# Reviewing a minibinder for an EscE-family co-chaperone

## The starting design

The starting design is a helical minibinder of 93 residues, aimed at an EscE/YscE/SsaE family type III secretion system needle protein co-chaperone from Endozoicomonas. All structures and binding effects here are computed, and only experiments could confirm them.

Target sequence: MKDQNTDNEKIHLSDLEDRLILDTQGELREEVLKELVEEAFRLKTARDKGLSPDEFETNDRMITALMAAAEVVDKTWNTHHKKH

Starting binder sequence: GFDKEKFKEIVREDVKIVAKFLGEEEKAEEIYKLFEEVELEEFFEEVKGVDIDKVLTGIKAIIFLGFLFPLSKKDIKNLLKTLKDILKEEKEQ

In silico complex, binder last:
Amino acid sequence: MKDQNTDNEKIHLSDLEDRLILDTQGELREEVLKELVEEAFRLKTARDKGLSPDEFETNDRMITALMAAAEVVDKTWNTHHKKH
Amino acid sequence: GFDKEKFKEIVREDVKIVAKFLGEEEKAEEIYKLFEEVELEEFFEEVKGVDIDKVLTGIKAIIFLGFLFPLSKKDIKNLLKTLKDILKEEKEQ
Repeated sequence: MKDQNTDNEKIHLSDLEDRLILDTQGELREEVLKELVEEAFRLKTARDKGLSPDEFETNDRMITALMAAAEVVDKTWNTHHKKH
Repeated sequence: GFDKEKFKEIVREDVKIVAKFLGEEEKAEEIYKLFEEVELEEFFEEVKGVDIDKVLTGIKAIIFLGFLFPLSKKDIKNLLKTLKDILKEEKEQ
């Protein structure tokens, strides 16, 4: 399928979960996890440069949420690809 | 106490916070609408008894996914189901 997103009825064919179901080798899973980890590293770096107390707390909650996002993606993948 | 309307408000605020953090404020309303059309009340009732901080962290996680990747309403529903499973698994241990 090489169309550039012009199909007026296919909006749901590219859903993340559907793509993770087709991802038998785990390559999409690893790419998604990599992006989440990279964002978390940016947050850790920003924290090391000095933040106000409110900014520190918000930064910490965002890092925790990114790690939770990785867990959700990994669970979704495993639900469809775990060994029997 | 903590109720369904306060939960919806927290989700709305978390969308704004994540949007500002990512520099994507123009998308905040679009992302929030994905959550408004899913049944957050049913999700909230299903995770009663779970540590509320873990529930809210998981919600923020799904919000992040919505900003970082093109997600549909179907994706949000499915991610909420997966989050529920994770949270209940941890509770039972």

The binder's helices 1 and 4 lie against a largely hydrophobic helical surface that includes target Leu36, Leu43, Met62, Ala65, Leu66, Ala68 and Ala69. The loop after helix 4 and the start of helix 5 meet the target's Asp15, Leu16, Glu17 and Asp18. The rest of helix 5 runs past target Val72 and Lys75. Each round makes its replacements in the best design so far and is compared with it.

## Helix 4 and the approach to the acidic stretch

Round 1 changes leucine 65 to isoleucine in helix 4 and serine 72 to alanine in the following loop, and computed binding goes down sharply. Ile65 keeps target Ala69 and Val73 and adds Val72, but no longer reaches Leu36. Ala72 cannot form the serine's hydrogen bond to target Asp15. Either loss could matter, and neither replacement is kept.

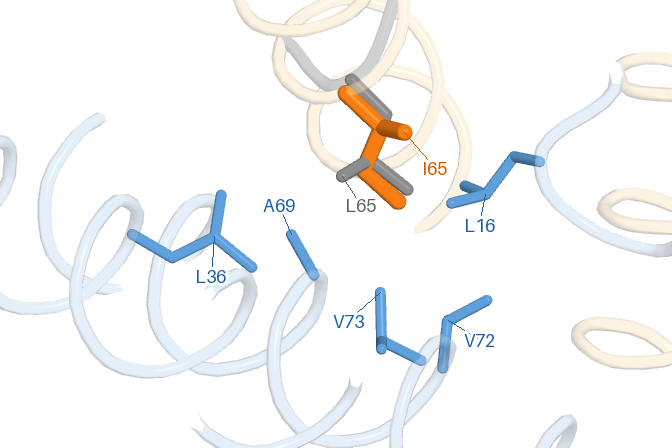
Leucine 65 to isoleucine beside target Leu36, Ala69, Val72 and Val73, with the old side chain in gray, the new one in orange and target residues in blue. The close-ups each come from a single predicted structure, whose polar contacts are dashed; some don't hold up in repeat predictions, and the text doesn't count them.

In round 2, aspartate 75 to isoleucine in helix 5 is predicted to be strongly deleterious. The aspartate sits near the like-charged target Asp15, but hydrogen-bonds to the backbone of Leu16 and Glu17. Isoleucine removes the repulsion and those bonds together, probably leaving polar groups without a partner.

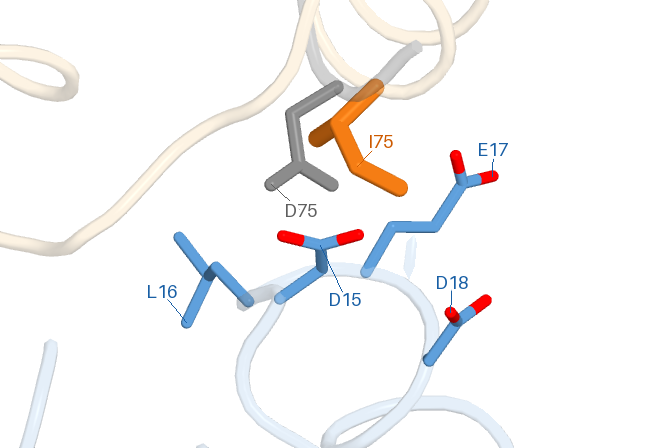
Aspartate 75 to isoleucine, with target Asp15, Leu16, Glu17 and Asp18.

Round 3 pairs phenylalanine 64 to methionine in helix 4 with phenylalanine 69 to histidine in the loop, and the design is less likely to bind, by the model. Met64 still touches target Met62, Ala65 and Leu66, while His69 keeps Val32 and Glu35 and gains a hydrogen bond to the latter. The contacts do not explain the decline.

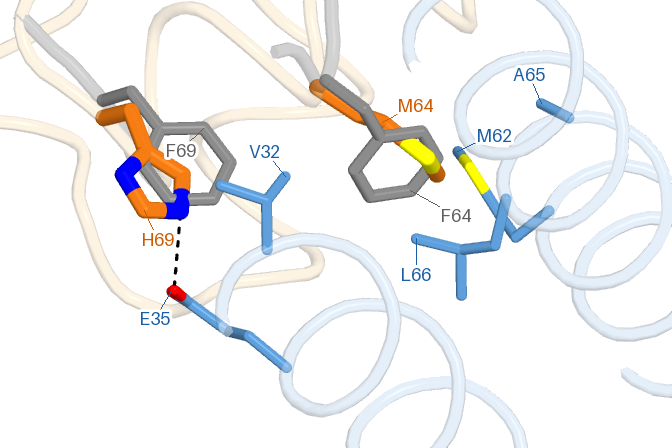
Phenylalanine 64 to methionine and phenylalanine 69 to histidine, with target Val32, Glu35, Met62, Ala65 and Leu66.

With phenylalanine 64 to valine and glutamate 89 to arginine, in round 4, computed binding goes down. The short valine retains target Leu66 but loses Met62 and Ala65. Near the end of helix 5, Arg89 turns a salt bridge with target Lys75 into a meeting of like charges. Both changes are plausible causes.

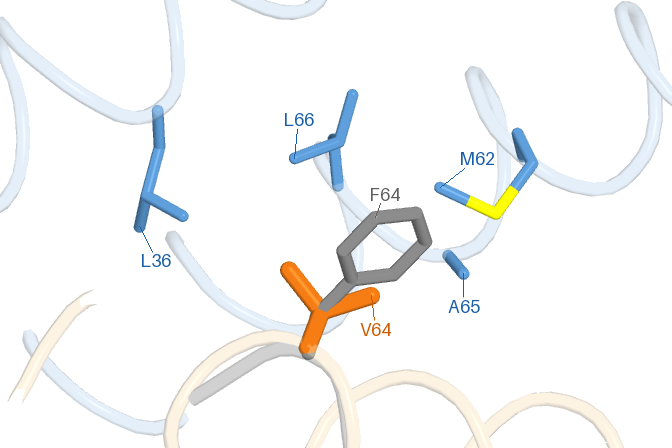
Phenylalanine 64 to valine, with target Leu36, Met62, Ala65 and Leu66.

Round 5 changes two loop residues, leucine 71 to alanine and serine 72 to isoleucine, and is predicted to be deleterious. Ala71 gives up target Leu16 and only grazes its neighbours. Ile72 takes over that contact but cannot hydrogen-bond to target Asp15, so the loop may be missing a polar anchor.

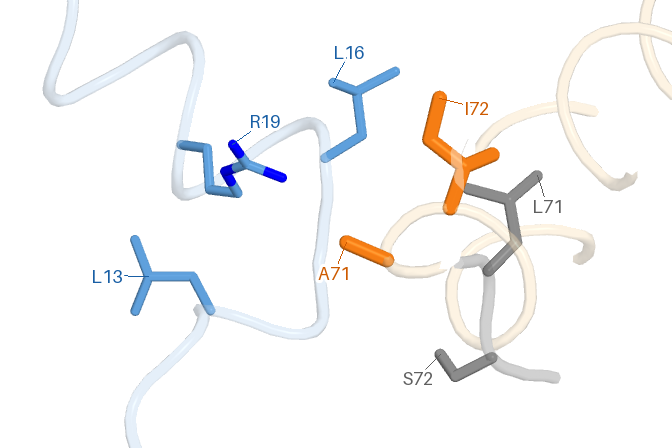
Leucine 71 to alanine and serine 72 to isoleucine near target Leu13, Leu16 and Arg19, with the old binder superimposed on the new pose.

## Helix 5 beside target Leu16 and Glu17

In round 6, leucine 79 to phenylalanine makes computed binding go up. The leucine only brushes target Val72 and Thr76, whereas the ring rests against both and extends to Leu16 and Glu17. It appears to fill spare room between these two parts of the target. Binder Phe69 also gains contact with target Leu16, and Phe79 is carried forward.

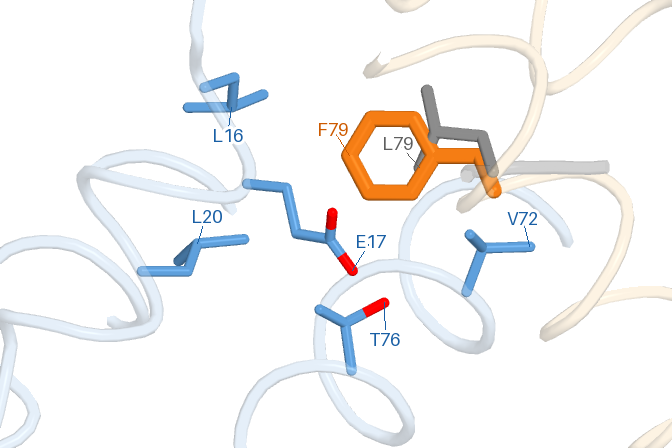
Leucine 79 to phenylalanine, with target Leu16, Glu17, Leu20, Val72 and Thr76.

Round 7, aspartate 75 to glutamate, is predicted to be deleterious. Glutamate keeps the hydrogen bonds to the target backbone and stays near the negative Asp15, but loses its packing against Leu16. Binder Ser72 also loses its bond to target Asp15, suggesting that the longer acid disturbs the local network.

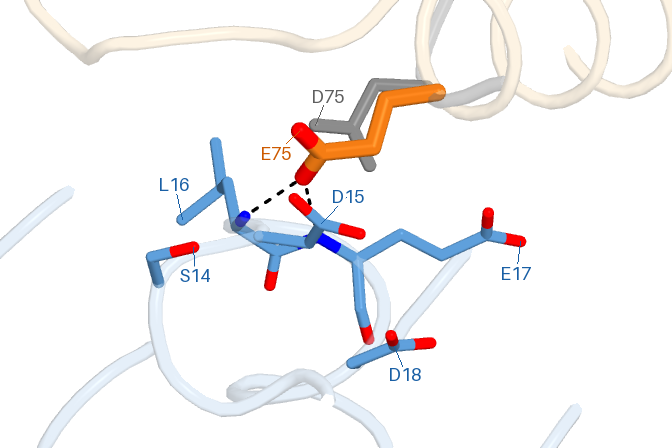
Aspartate 75 to glutamate, with target Ser14, Asp15, Leu16, Glu17 and Asp18.

Round 8 combines aspartate 75 to glutamate with phenylalanine 79 to leucine, and computed binding goes down steeply. Glu75 now bonds to the backbone of target Asp15 and Leu16, and binder Ser72 again loses its hydrogen bond, although binder Lys74 gains a salt bridge to Asp15. Leu79 forfeits the ring's broad contact. The drop exceeds that for glutamate alone, consistent with Phe79 contributing.

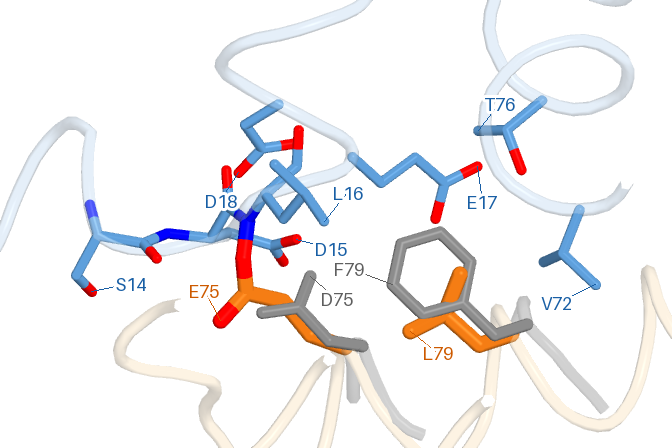
Aspartate 75 to glutamate and phenylalanine 79 to leucine, with target Ser14 through Asp18, Val72 and Thr76.

## Helix 4 on the hydrophobic surface

After alanine 61 to valine in round 9, the design is much less likely to bind, by the model. Ala61 lies against target Ala68 and Ala69, and with valine there the complex cannot be placed reliably. Alanines let helices approach closely, so a branched side chain may simply not fit.

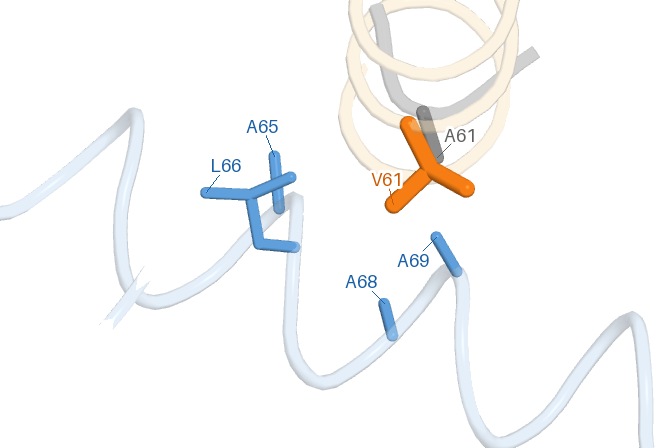
Alanine 61 to valine, with target Ala65, Leu66, Ala68 and Ala69.

Round 10 makes alanine 61 to isoleucine and phenylalanine 64 to tryptophan, a combination predicted to be strongly deleterious. Again no dependable arrangement emerges, so the new contacts are unknown. Crowding at position 61 could be enough, which leaves the tryptophan's effect open.

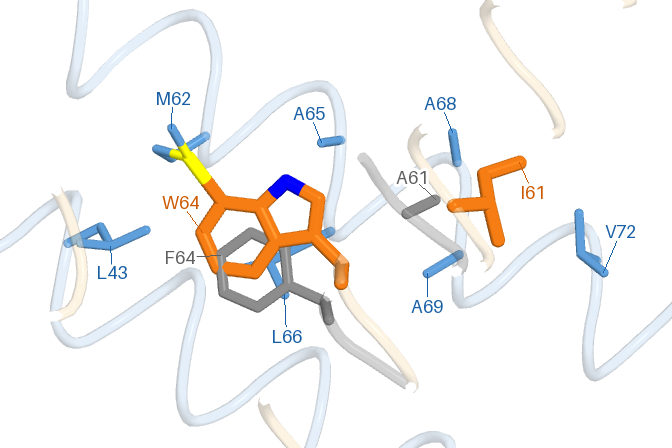
Alanine 61 to isoleucine and phenylalanine 64 to tryptophan, with target Leu43, Met62, Ala65, Leu66, Ala68, Ala69 and Val72.

In round 11, phenylalanine 64 to tyrosine comes with glutamate 89 to arginine, and computed binding goes down a long way. Tyr64 keeps target Met62 and Leu66 but loses Ala65, and its hydroxyl makes no hydrogen bond to the target. Arg89 again faces the positive target Lys75. The shared charge reversal in rounds 4 and 11 is suspect, though neither isolates it.

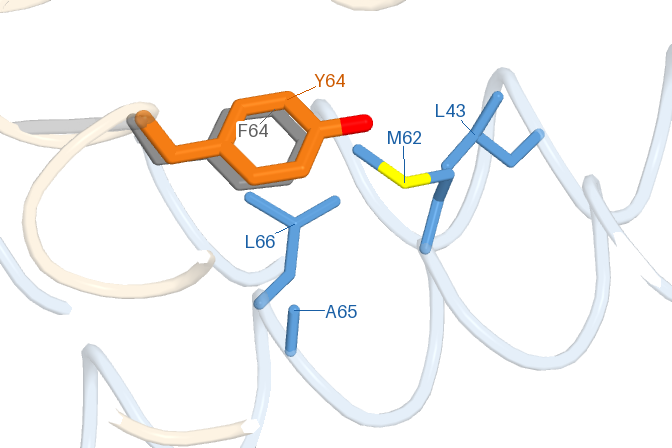
Phenylalanine 64 to tyrosine near target Leu43, Met62, Ala65 and Leu66, with the old binder superimposed on the new pose.

Leucine 65 to lysine, in round 12, is predicted to be highly deleterious. The leucine nestles among target Leu36, Ala69 and Val73, while the lysine variant has no trustworthy docked position. Burying a charge among these nonpolar side chains is the likely problem.

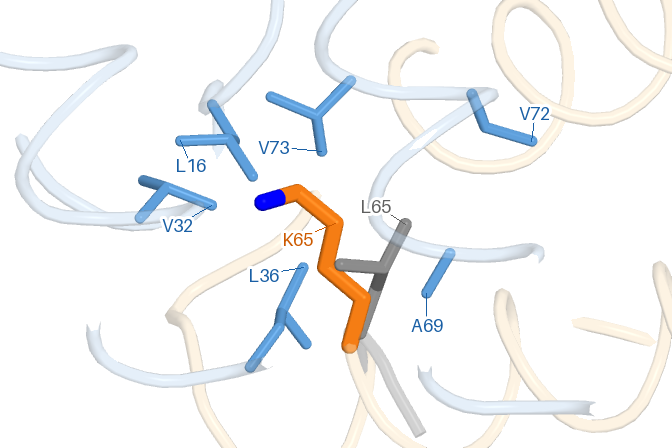
Leucine 65 to lysine near target Leu16, Val32, Leu36, Ala69, Val72 and Val73, with the variant superimposed on the earlier design's pose.

## The target's acidic side chains

Round 13 tries aspartate 75 to lysine, which is predicted to be neutral. The lysine trades the backbone hydrogen bonds for salt bridges with target Glu17 and Asp18, while binder Lys74 loses its own bridge to Asp18. Gains and losses seem to cancel, and unlike isoleucine, lysine offers the site a polar partner. Asp75 stays.

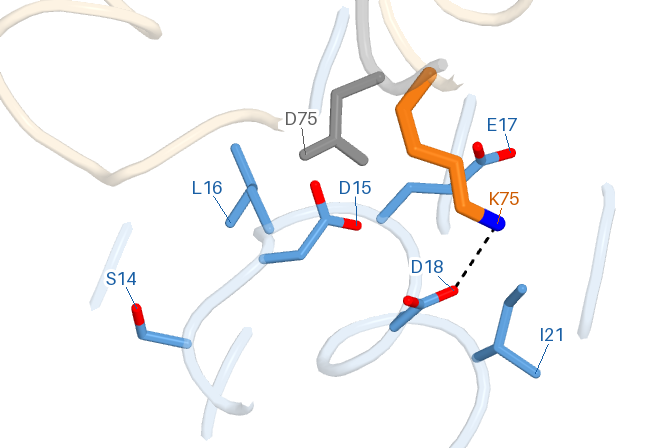
Aspartate 75 to lysine, with target Ser14 through Asp18 and Ile21.

Round 14 joins phenylalanine 64 to tyrosine with aspartate 75 to serine, and computed binding goes up. This time Tyr64 hydrogen-bonds to target Glu39 while still touching Met62 and Leu66. Ser75 gives up the aspartate's backbone bonds but bonds to target Asp15, without the repulsion from Asp15 and Glu17. Binder Pro70 also gains a backbone hydrogen bond with target Leu16. The credit cannot be divided, and both replacements are carried forward.

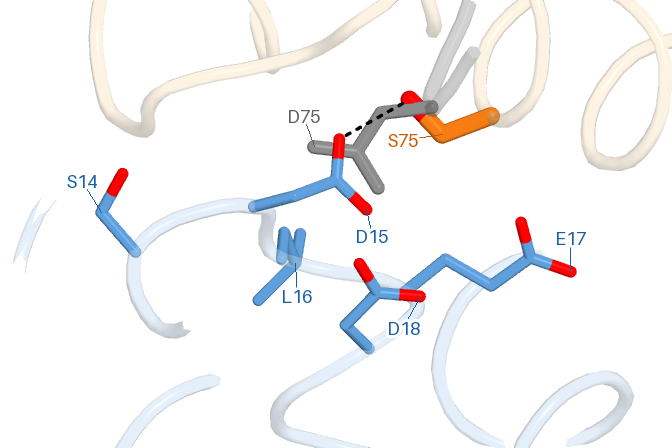
Aspartate 75 to serine, with target Ser14, Asp15, Leu16, Glu17 and Asp18.

In round 15, lysine 60 to leucine in helix 4 and phenylalanine 69 to tyrosine in the loop are together predicted to be beneficial. Leu60 keeps target Met62 and Ala65 and adds Arg61, which now forms a salt bridge with binder Asp14. Removing a positive charge beside that arginine may help. Tyr69 retains target Leu16 and Val32 and hydrogen-bonds to Glu35. Histidine made that bond too in round 3, so the bond alone guarantees little. Both replacements are kept.

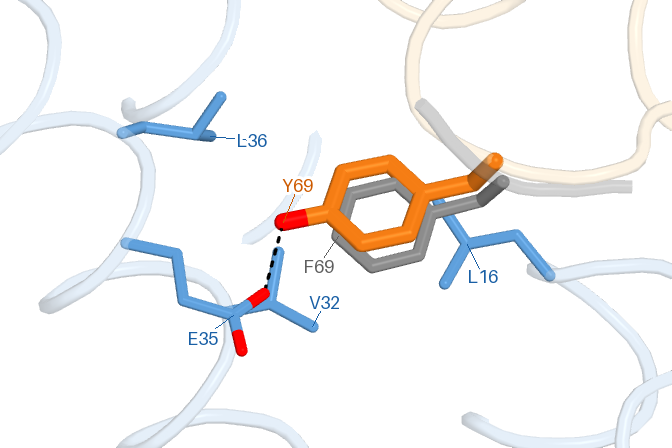
Phenylalanine 69 to tyrosine, with target Leu16, Val32, Glu35 and Leu36.

## Across helices 1, 4 and 5

With phenylalanine 21 to methionine in helix 1, round 16 leaves computed binding about the same. Methionine keeps target Leu43 and Met62 but loses Thr58 and Asn59, while binder Ile17 regains Met62. The hydrophobic contacts may be what this position chiefly supplies. Phe21 remains.

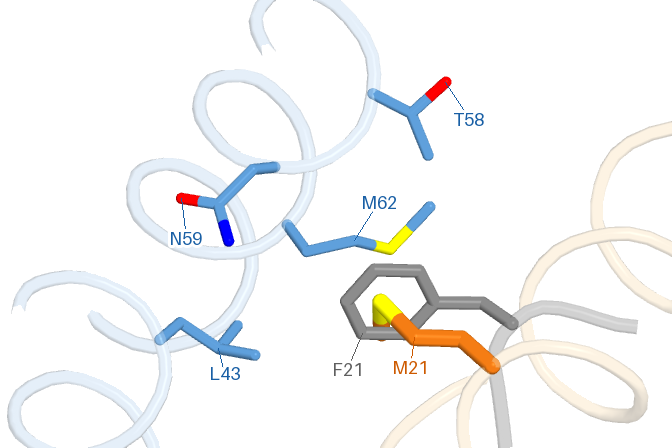
Phenylalanine 21 to methionine, with target Leu43, Thr58, Asn59 and Met62.

Round 17 changes alanine 61 to asparagine and tyrosine 64 to tryptophan, making the design far less likely to bind, by the model. Asn61 touches the same target Ala65, Ala68 and Ala69 as the alanine, but brings a larger, polar group into a probably tight, nonpolar space. Trp64 still meets target Met62 and Leu66, and touches Glu39 without hydrogen-bonding to it. Either replacement could be responsible.

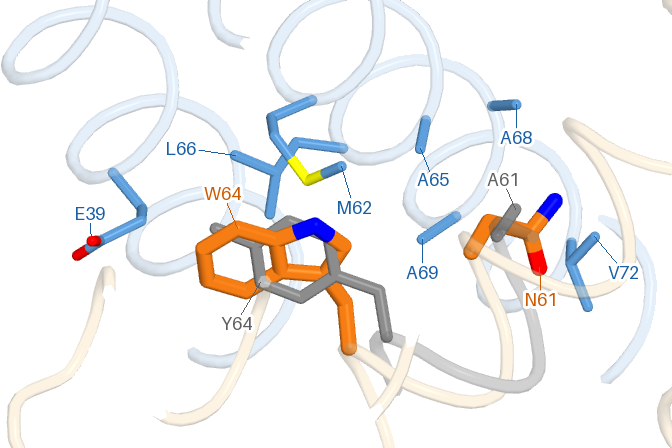
Alanine 61 to asparagine and tyrosine 64 to tryptophan, with target Glu39, Met62, Ala65, Leu66, Ala68, Ala69 and Val72.

In round 18, lysine 74 to arginine and phenylalanine 79 to isoleucine, both in helix 5, are predicted to be neutral. Arg74 keeps the salt bridge to target Asp18 but not Glu17, which gains a hydrogen bond from binder Ser75. Ile79 only skims target Val72 and Thr76, and binder Tyr64 loses its bond to Glu39. The contacts do not explain why these losses cost so little. The pair is not adopted.

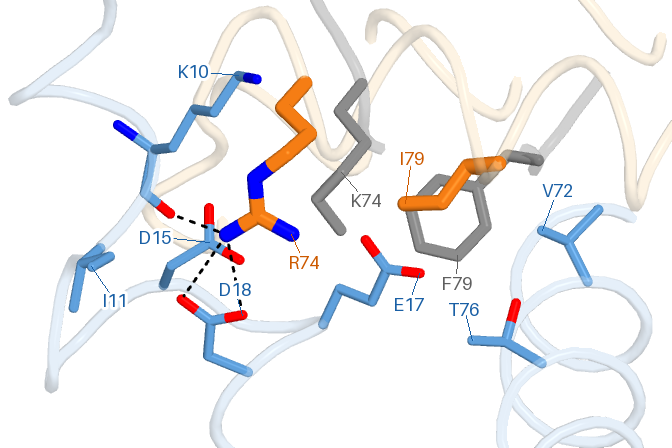
Lysine 74 to arginine and phenylalanine 79 to isoleucine, with target Lys10, Ile11, Asp15, Glu17, Asp18, Val72 and Thr76.

## The resulting design

The best design overall comes from round 15 and differs from the start by Leu60, Tyr64, Tyr69, Ser75 and Phe79. Its predicted binding is far better than the starting design's, and its interface is modelled with confidence.

Final binder sequence: GFDKEKFKEIVREDVKIVAKFLGEEEKAEEIYKLFEEVELEEFFEEVKGVDIDKVLTGILAIIYLGFLYPLSKKSIKNFLKTLKDILKEEKEQ

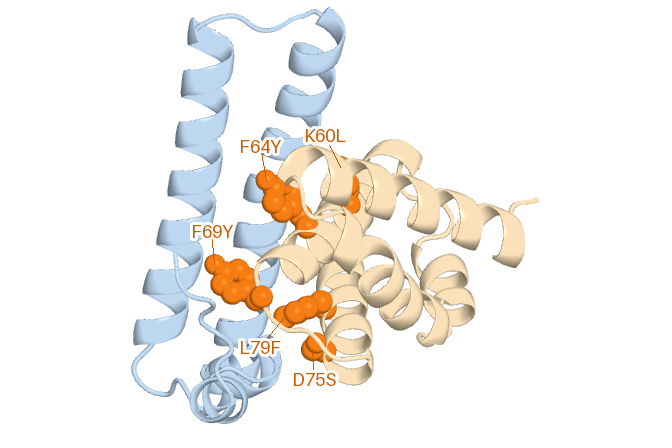
The final complex, with the target in pale blue, the binder in pale orange and the side chains that differ from the start as orange spheres.

## What the predictions favor

Along helix 4, the predictions favor close hydrophobic packing: alanine at binder position 61, facing the target's alanines, and leucine at 65, facing Leu36, Ala69 and Val73. Every design with a larger residue at 61 fares much worse, as does the one with lysine at 65. Around target Met62, leucine serves at binder position 60, and phenylalanine or methionine at 21.

At binder positions 64 and 69, the favored design has tyrosines, whose rings cover nonpolar surface while their hydroxyls reach target Glu39 and Glu35. Both arrive alongside other replacements, so their individual value is uncertain. Phe79 is the only gain shown in isolation, although isoleucine is tolerated there in the company of Arg74.

Against the target's acidic stretch from Asp15 to Asp18, the predictions favor serines at binder positions 72 and 75 and a positive side chain at 74. Isoleucine and glutamate at 75 are best avoided, and designs that lose Ser72 also do worse. Binder Glu89 is worth keeping opposite target Lys75, since both designs that reverse its charge lose predicted binding.